# Minibinder mutations at the surface of a DUF523 domain

The target was a bacterial DUF523 domain-containing protein. Its binding site consisted mostly of loops, bordered by short stretches of strand and helix. All structures and binding outcomes described here were computed, and none was measured experimentally.

Target sequence: MRRSKRVVFLAHCILNGNSKVMGLTLYGGAMKSVVNEHLNKGTGMIQLPCPETTFIGLRRWGMSKNQYDTANYRRHCRNLLIPYVEQMKEYQSDGYILEGIIGIDGSPSCGVNYVSMGYKGGMIDEADKQASMLSEQAGQGIYIEELKKLLNEYKIQVEFLAVDEKAQVE

Starting 77-residue minibinder: SELLKLIKEKKEEIKKAAEGLKEKDKEYIMKNFNYTAAVLVFRLKEKGDMSEEKLMEQLMISYEEALENVEYYKENQ

Predicted structure:
Amino acid sequence: MRRSKRVVFLAHCILNGNSKVMGLTLYGGAMKSVVNEHLNKGTGMIQLPCPETTFIGLRRWGMSKNQYDTANYRRHCRNLLIPYVEQMKEYQSDGYILEGIIGIDGSPSCGVNYVSMGYKGGMIDEADKQASMLSEQAGQGIYIEELKKLLNEYKIQVEFLAVDEKAQVE
Amino acid sequence: SELLKLIKEKKEEIKKAAEGLKEKDKEYIMKNFNYTAAVLVFRLKEKGDMSEEKLMEQLMISYEEALENVEYYKENQ
């Protein structure tokens, strides 16, 4: 069997729903449809580290993008991504195909086209009132923004793709 | 709505289960549940891909995880 020379980079939670904010996971482990697609094509799958669990921990509160937008978090995201961008450069230099980087739309860190925005936290008693603060806005998650900056610095061309985790409910 | 009724019921059950925990641990549990519930209400109002029935199923999963968090903090007091 020949090596495919094709690789894809996946946001952490695509392969591990156990790292989602507690209570927000819509699938037990991995997004089966995404995994099966790449497995059937013979594409190598590389999982990116989760910026949120590695910064705050597993027992973090849910937050929207405006709350993550700090210099410390951006630096953390960048530091996690550097070794992976170096891998992308290595593969591309050897003629391998970078088939894409797949994010998770709605995620404040890993969103590609849409992010959650507007949540302010606090002890608002009514879920209805709290929900009125949330929006899904066109934009990119903090982790994706930092990744795009690194790709530009390394002169790497690669497509960004997104999955909608609501479509993964079985 | 039925989702809002369920949220209110489960919120009270979590509050009761969390009695006796340190104030900061109770705050985490209640803030986390409140956020996950707010996301589900937001999804209901968007008329997205998930039916109210599926959103209520997710709320029950979030509730169960909140109770597991209560037990976690009781063991680590």

The binder had three helices. Helix 2 supplied most contacts, with Tyr28 against target Arg59, Arg60 and Trp61, and Tyr35 against target Leu24, Gly62, Met63 and Tyr119. Each variant was compared with the parent sequence, meaning the best design up to that point, and only improvements were carried forward.

## The ends of helices 2 and 3

What mutating binder arginine 43 to glutamine produced was essentially unaltered predicted binding. Arg43 had formed a salt bridge with target Glu136 but also lay near the like-charged target Lys166. Glutamine kept the Lys166 contact without either charge interaction, so the lost attraction and repulsion may have cancelled.

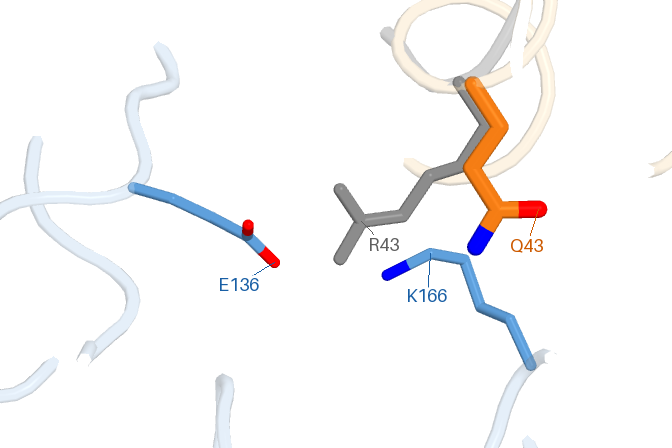
Binder arginine 43 to glutamine near target Glu136 and Lys166, with the old side chain gray, the new one orange and target residues blue. Each close-up shows one of several predicted models, with close polar atoms joined by dashes; some don't hold up in repeat predictions, and the text doesn't count them.

Valine 41 to proline was probably a neutral change in the model. Valine had rested against target Ala127 and Ala131, whereas proline only grazed Ala131. Although proline usually strains a helix, binder Asn32 and Asn34 gained hydrogen bonds to the target backbone, possibly offsetting any cost.

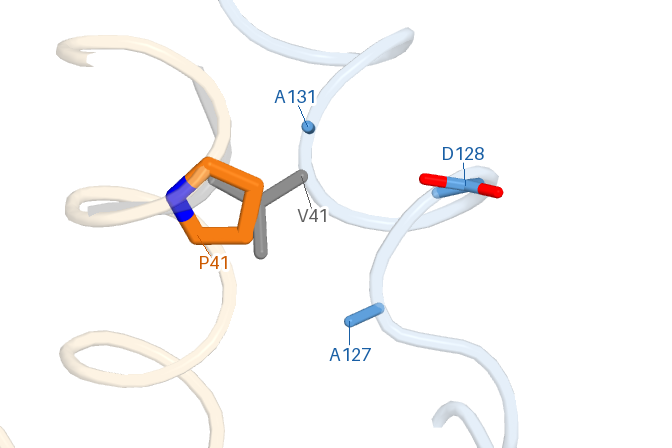
Valine 41 to proline beside target Ala127, Asp128 and Ala131.

With lysine 54 to glutamate, predicted binding held. The lysine had only brushed target Val169 and the glutamate found no stable partner, suggesting that charge at this position mattered little in this parent.

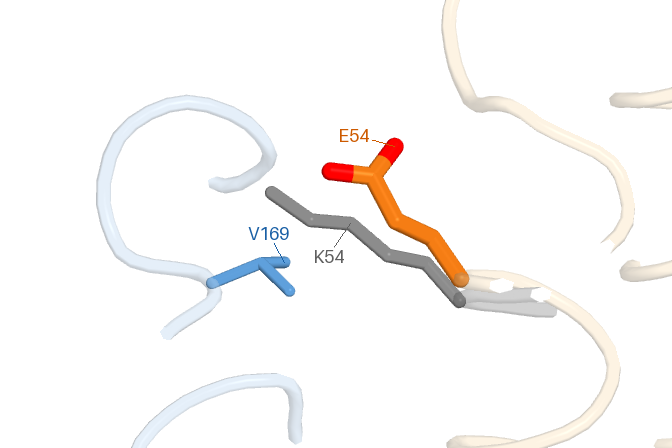
Lysine 54 to glutamate near target Val169.

## Helix 2 and the target loops

For lysine 31 to histidine, the model returned improved binding, and the variant became the parent sequence. Lysine had contacted target Trp61 and Met123. Histidine retained these, added Tyr119 and Ile124, and hydrogen-bonded to the backbone of target Gly62 and Ile124. Binder Asn32 also gained bonds to the target backbone. A compact ring able to donate and accept hydrogen bonds appeared to bridge the two loops better than a flexible lysine.

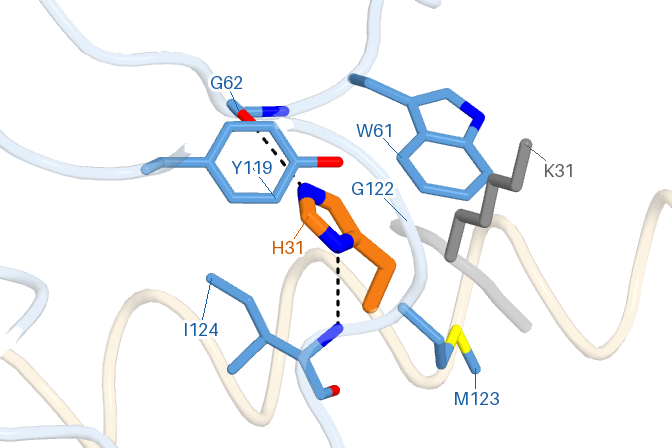
Lysine 31 to histidine among target Trp61, Gly62, Tyr119, Gly122, Met123 and Ile124.

Combining alanine 38 to serine with tyrosine 73 to aspartate produced no clear change in predicted binding. Serine extended the contact with target Ala127 to Gln130 and Ala131, and aspartate replaced a hydrogen bond to target Arg59 with a salt bridge. Binder His31, however, traded its bond to target Gly62 for one to Tyr119. Neither mutation was kept.

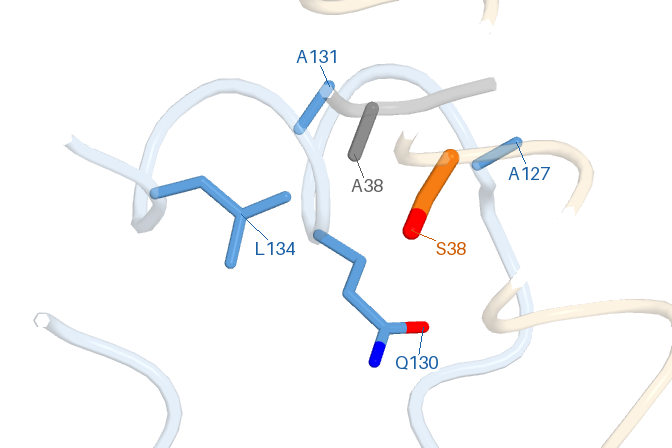
Alanine 38 to serine near target Ala127, Gln130, Ala131 and Leu134.

Threonine 36 to alanine gave what was probably a better binder in the model, and was carried forward. Threonine had hydrogen-bonded to the backbone of target Gly23, while alanine lay only lightly against Gly23 and Leu24. Binder Lys11 gained a salt bridge with target Glu126. The local contacts did not explain the gain, though alanine's smaller size and preference for helices may have helped.

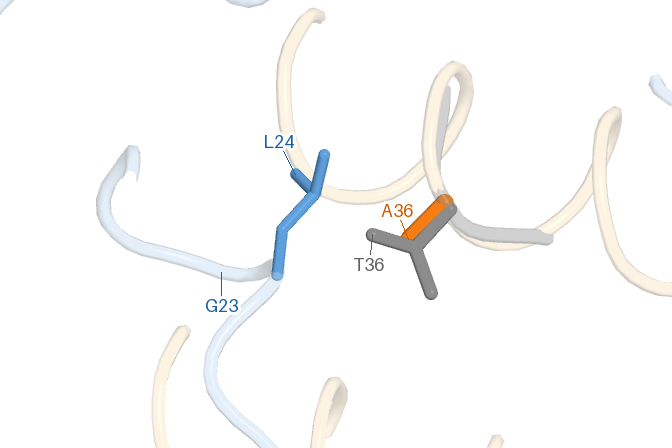
Threonine 36 to alanine beside target Gly23 and Leu24.

## Helix 3 and the target's C-terminal segment

When lysine 54 was changed to tryptophan, predicted binding worsened. The large ring made fuller contact with target Val169, but binder Leu40 and Gln58 lost their contacts with target Lys166, including a backbone hydrogen bond from Gln58. Since glutamate had been tolerated here, bulk was a likelier cause than loss of the positive charge.

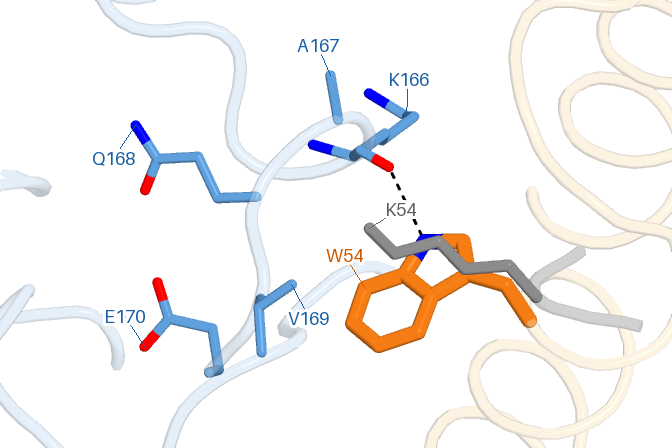
Lysine 54 to tryptophan along target Lys166, Ala167, Gln168, Val169 and Glu170.

## The target-facing side of helix 2

The model indicated improved binding for asparagine 34 to glutamine together with valine 39 to leucine, and both entered the parent sequence. Asparagine had contacted target Ile124 and bonded to its backbone. The longer glutamine spanned Ile124, Asp125 and Ala127, bonding to the Asp125 backbone instead. Leucine exchanged valine's contact with target Lys166 for one with Leu134, a more natural hydrophobic partner. Either mutation, or both, could have been responsible.

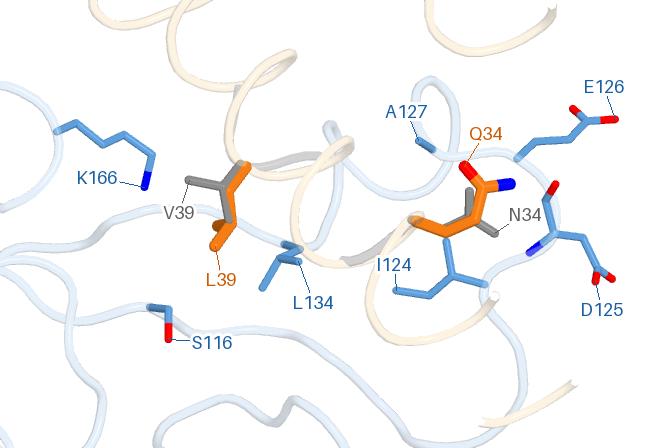
Asparagine 34 to glutamine and valine 39 to leucine with target Ser116, Ile124, Asp125, Glu126, Ala127, Leu134 and Lys166.

Phenylalanine 42 to leucine left predicted binding much as it was. The side chain shifted from target Ser135 and Glu136 to Leu134 and Ser135, and binder Arg43 lost its salt bridge with Glu136. An aromatic ring therefore seemed unnecessary on this strand.

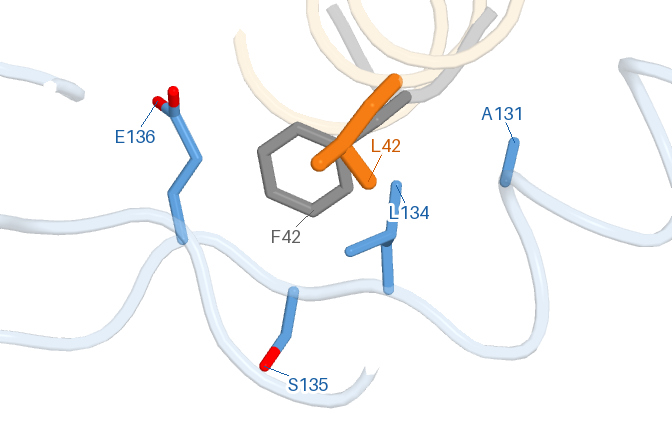
Phenylalanine 42 to leucine near target Ala131, Leu134, Ser135 and Glu136.

Glutamate 27 to leucine was likely a neutral mutation, according to the prediction. Both side chains leaned on target Met123. The nonpolar stem of glutamate may already have supplied what this contact needed.

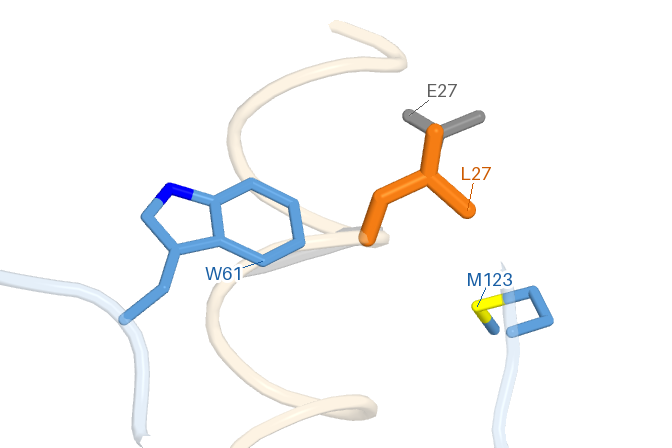
Glutamate 27 to leucine near target Trp61 and Met123.

## The rim of the interface

With glutamate 46 to lysine and glutamate 57 to lysine, predicted binding improved, and both mutations were retained. Neither glutamate had a persistent target contact, nor did Lys46. Lys57 hydrogen-bonded to the backbone of target Glu170, while binder Lys54 gained bonds to the backbone of target Ala167 and Val169. The pair may have helped secure the target's acidic end, although their separate effects were unresolved.

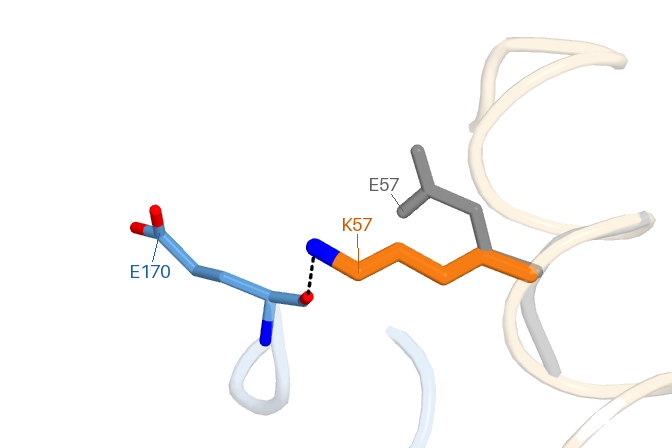
Glutamate 57 to lysine beside target Glu170.

The model output for lysine 24 to glutamate with valine 41 to isoleucine was severely impaired binding. Neither original residue had a stable target contact in this parent. Glutamate just reached target Arg59, which gained a salt bridge with binder Asp25, and isoleucine settled against target Ala127 and Ala131. However, binder Glu27, Tyr28 and His31 lost contact with target Met123, Trp61 and Ile124, respectively, suggesting a disturbed interface centre.

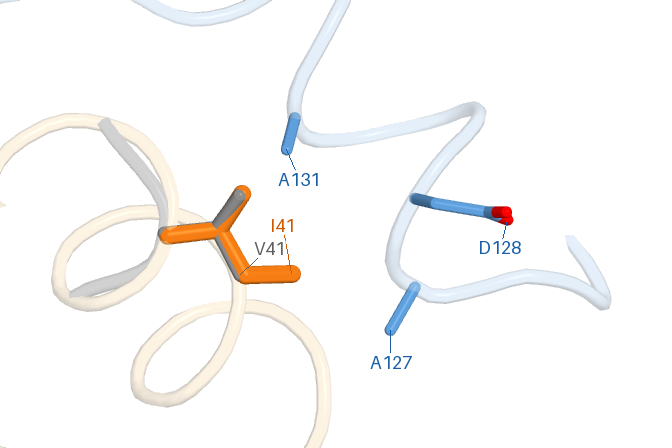
Valine 41 to isoleucine beside target Ala127, Asp128 and Ala131.

What lysine 57 to arginine yielded was about the same predicted binding. Arginine preserved the backbone hydrogen bond to target Glu170 and added a salt bridge with it. Such pairs often contribute little when exposed to water, and either basic residue appeared adequate.

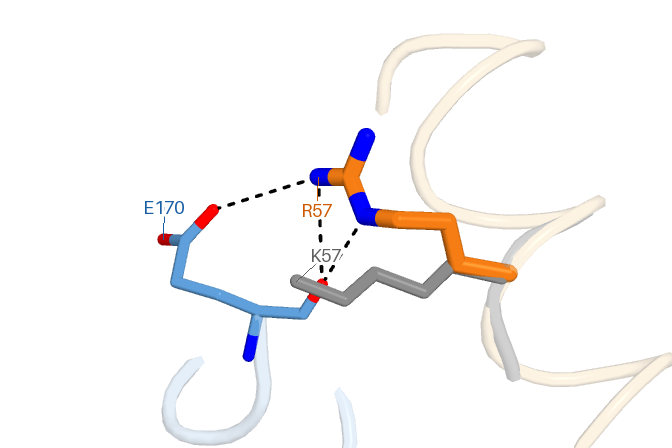
Lysine 57 to arginine beside target Glu170.

Valine 41 to isoleucine, made alone, was probably neutral for predicted binding. The larger side chain again reached target Ala127 and Ala131, without evident benefit. The earlier large loss therefore pointed to Glu24 or to the combination, rather than to isoleucine itself.

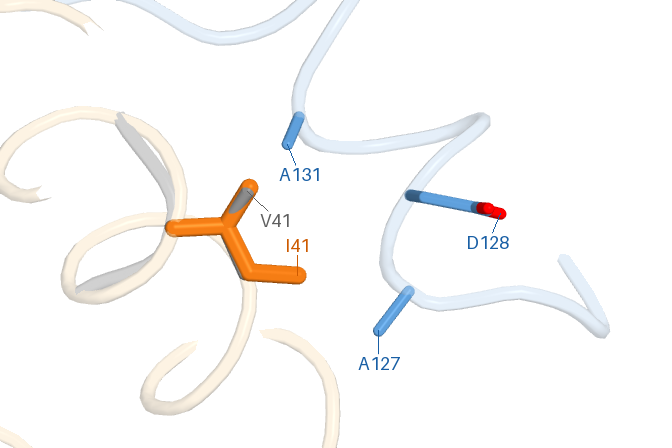
The single mutation valine 41 to isoleucine with target Ala127, Asp128 and Ala131.

After isoleucine 7 to valine and phenylalanine 42 to methionine, predicted binding held steady. Position 7 only skimmed target Ala127 with either residue. Methionine kept the contacts with target Ser135 and Glu136 and added Ala131 and Leu134, but binder Tyr35 lost its hydrogen bond to target Ser116. As with leucine, a nonaromatic hydrophobic residue seemed sufficient at position 42.

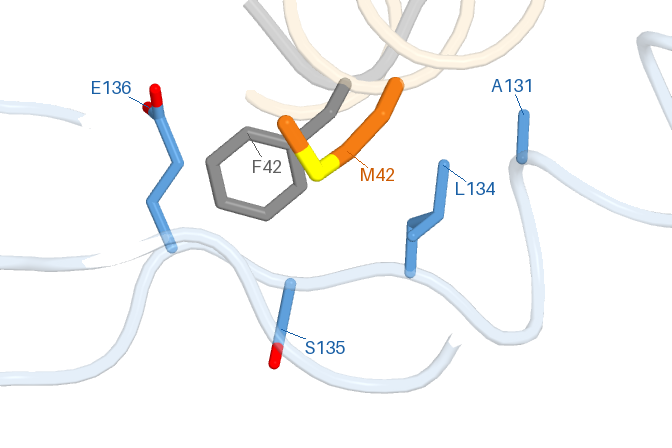
Phenylalanine 42 to methionine along target Ala131, Leu134, Ser135 and Glu136.

## The complete interface

The best design carried His31, Gln34, Ala36, Leu39, Lys46 and Lys57. It was predicted to bind far better than the starting design, with a confidently modelled interface.

Final binder sequence: SELLKLIKEKKEEIKKAAEGLKEKDKEYIMHNFQYAAALLVFRLKKKGDMSEEKLMKQLMISYEEALENVEYYKENQ

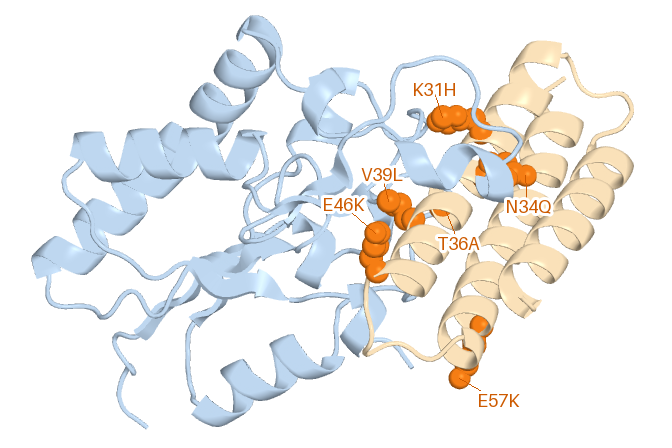
The final complex, with the target pale blue, the binder pale orange and side chains that differ from the start as orange spheres.

The predictions favored a helix 2 that combined ring contacts with hydrogen bonds to the target's loop backbone. Binder Tyr28, His31, Asn32 and Tyr35 formed this centre, around target Arg59 to Ser64, Tyr119 and Ile124, although only position 31 was varied. Histidine was preferred there and alanine at 36. Glutamine at 34 and leucine at 39, the latter facing target Leu134, were favored as a pair.

On helix 3, binder Lys54, Gln58 and a basic residue at 57 bonded to the backbone between target Lys166 and Glu170, with position 57 gaining its lysine alongside position 46. Positions 27, 41 and 43 tolerated the single mutations tried, and 42 accepted several hydrophobic side chains. The predictions argued against bulky tryptophan at 54 and against glutamate at 24, at least when paired with isoleucine at 41. In both cases, new contacts at the rim came with the loss of established ones.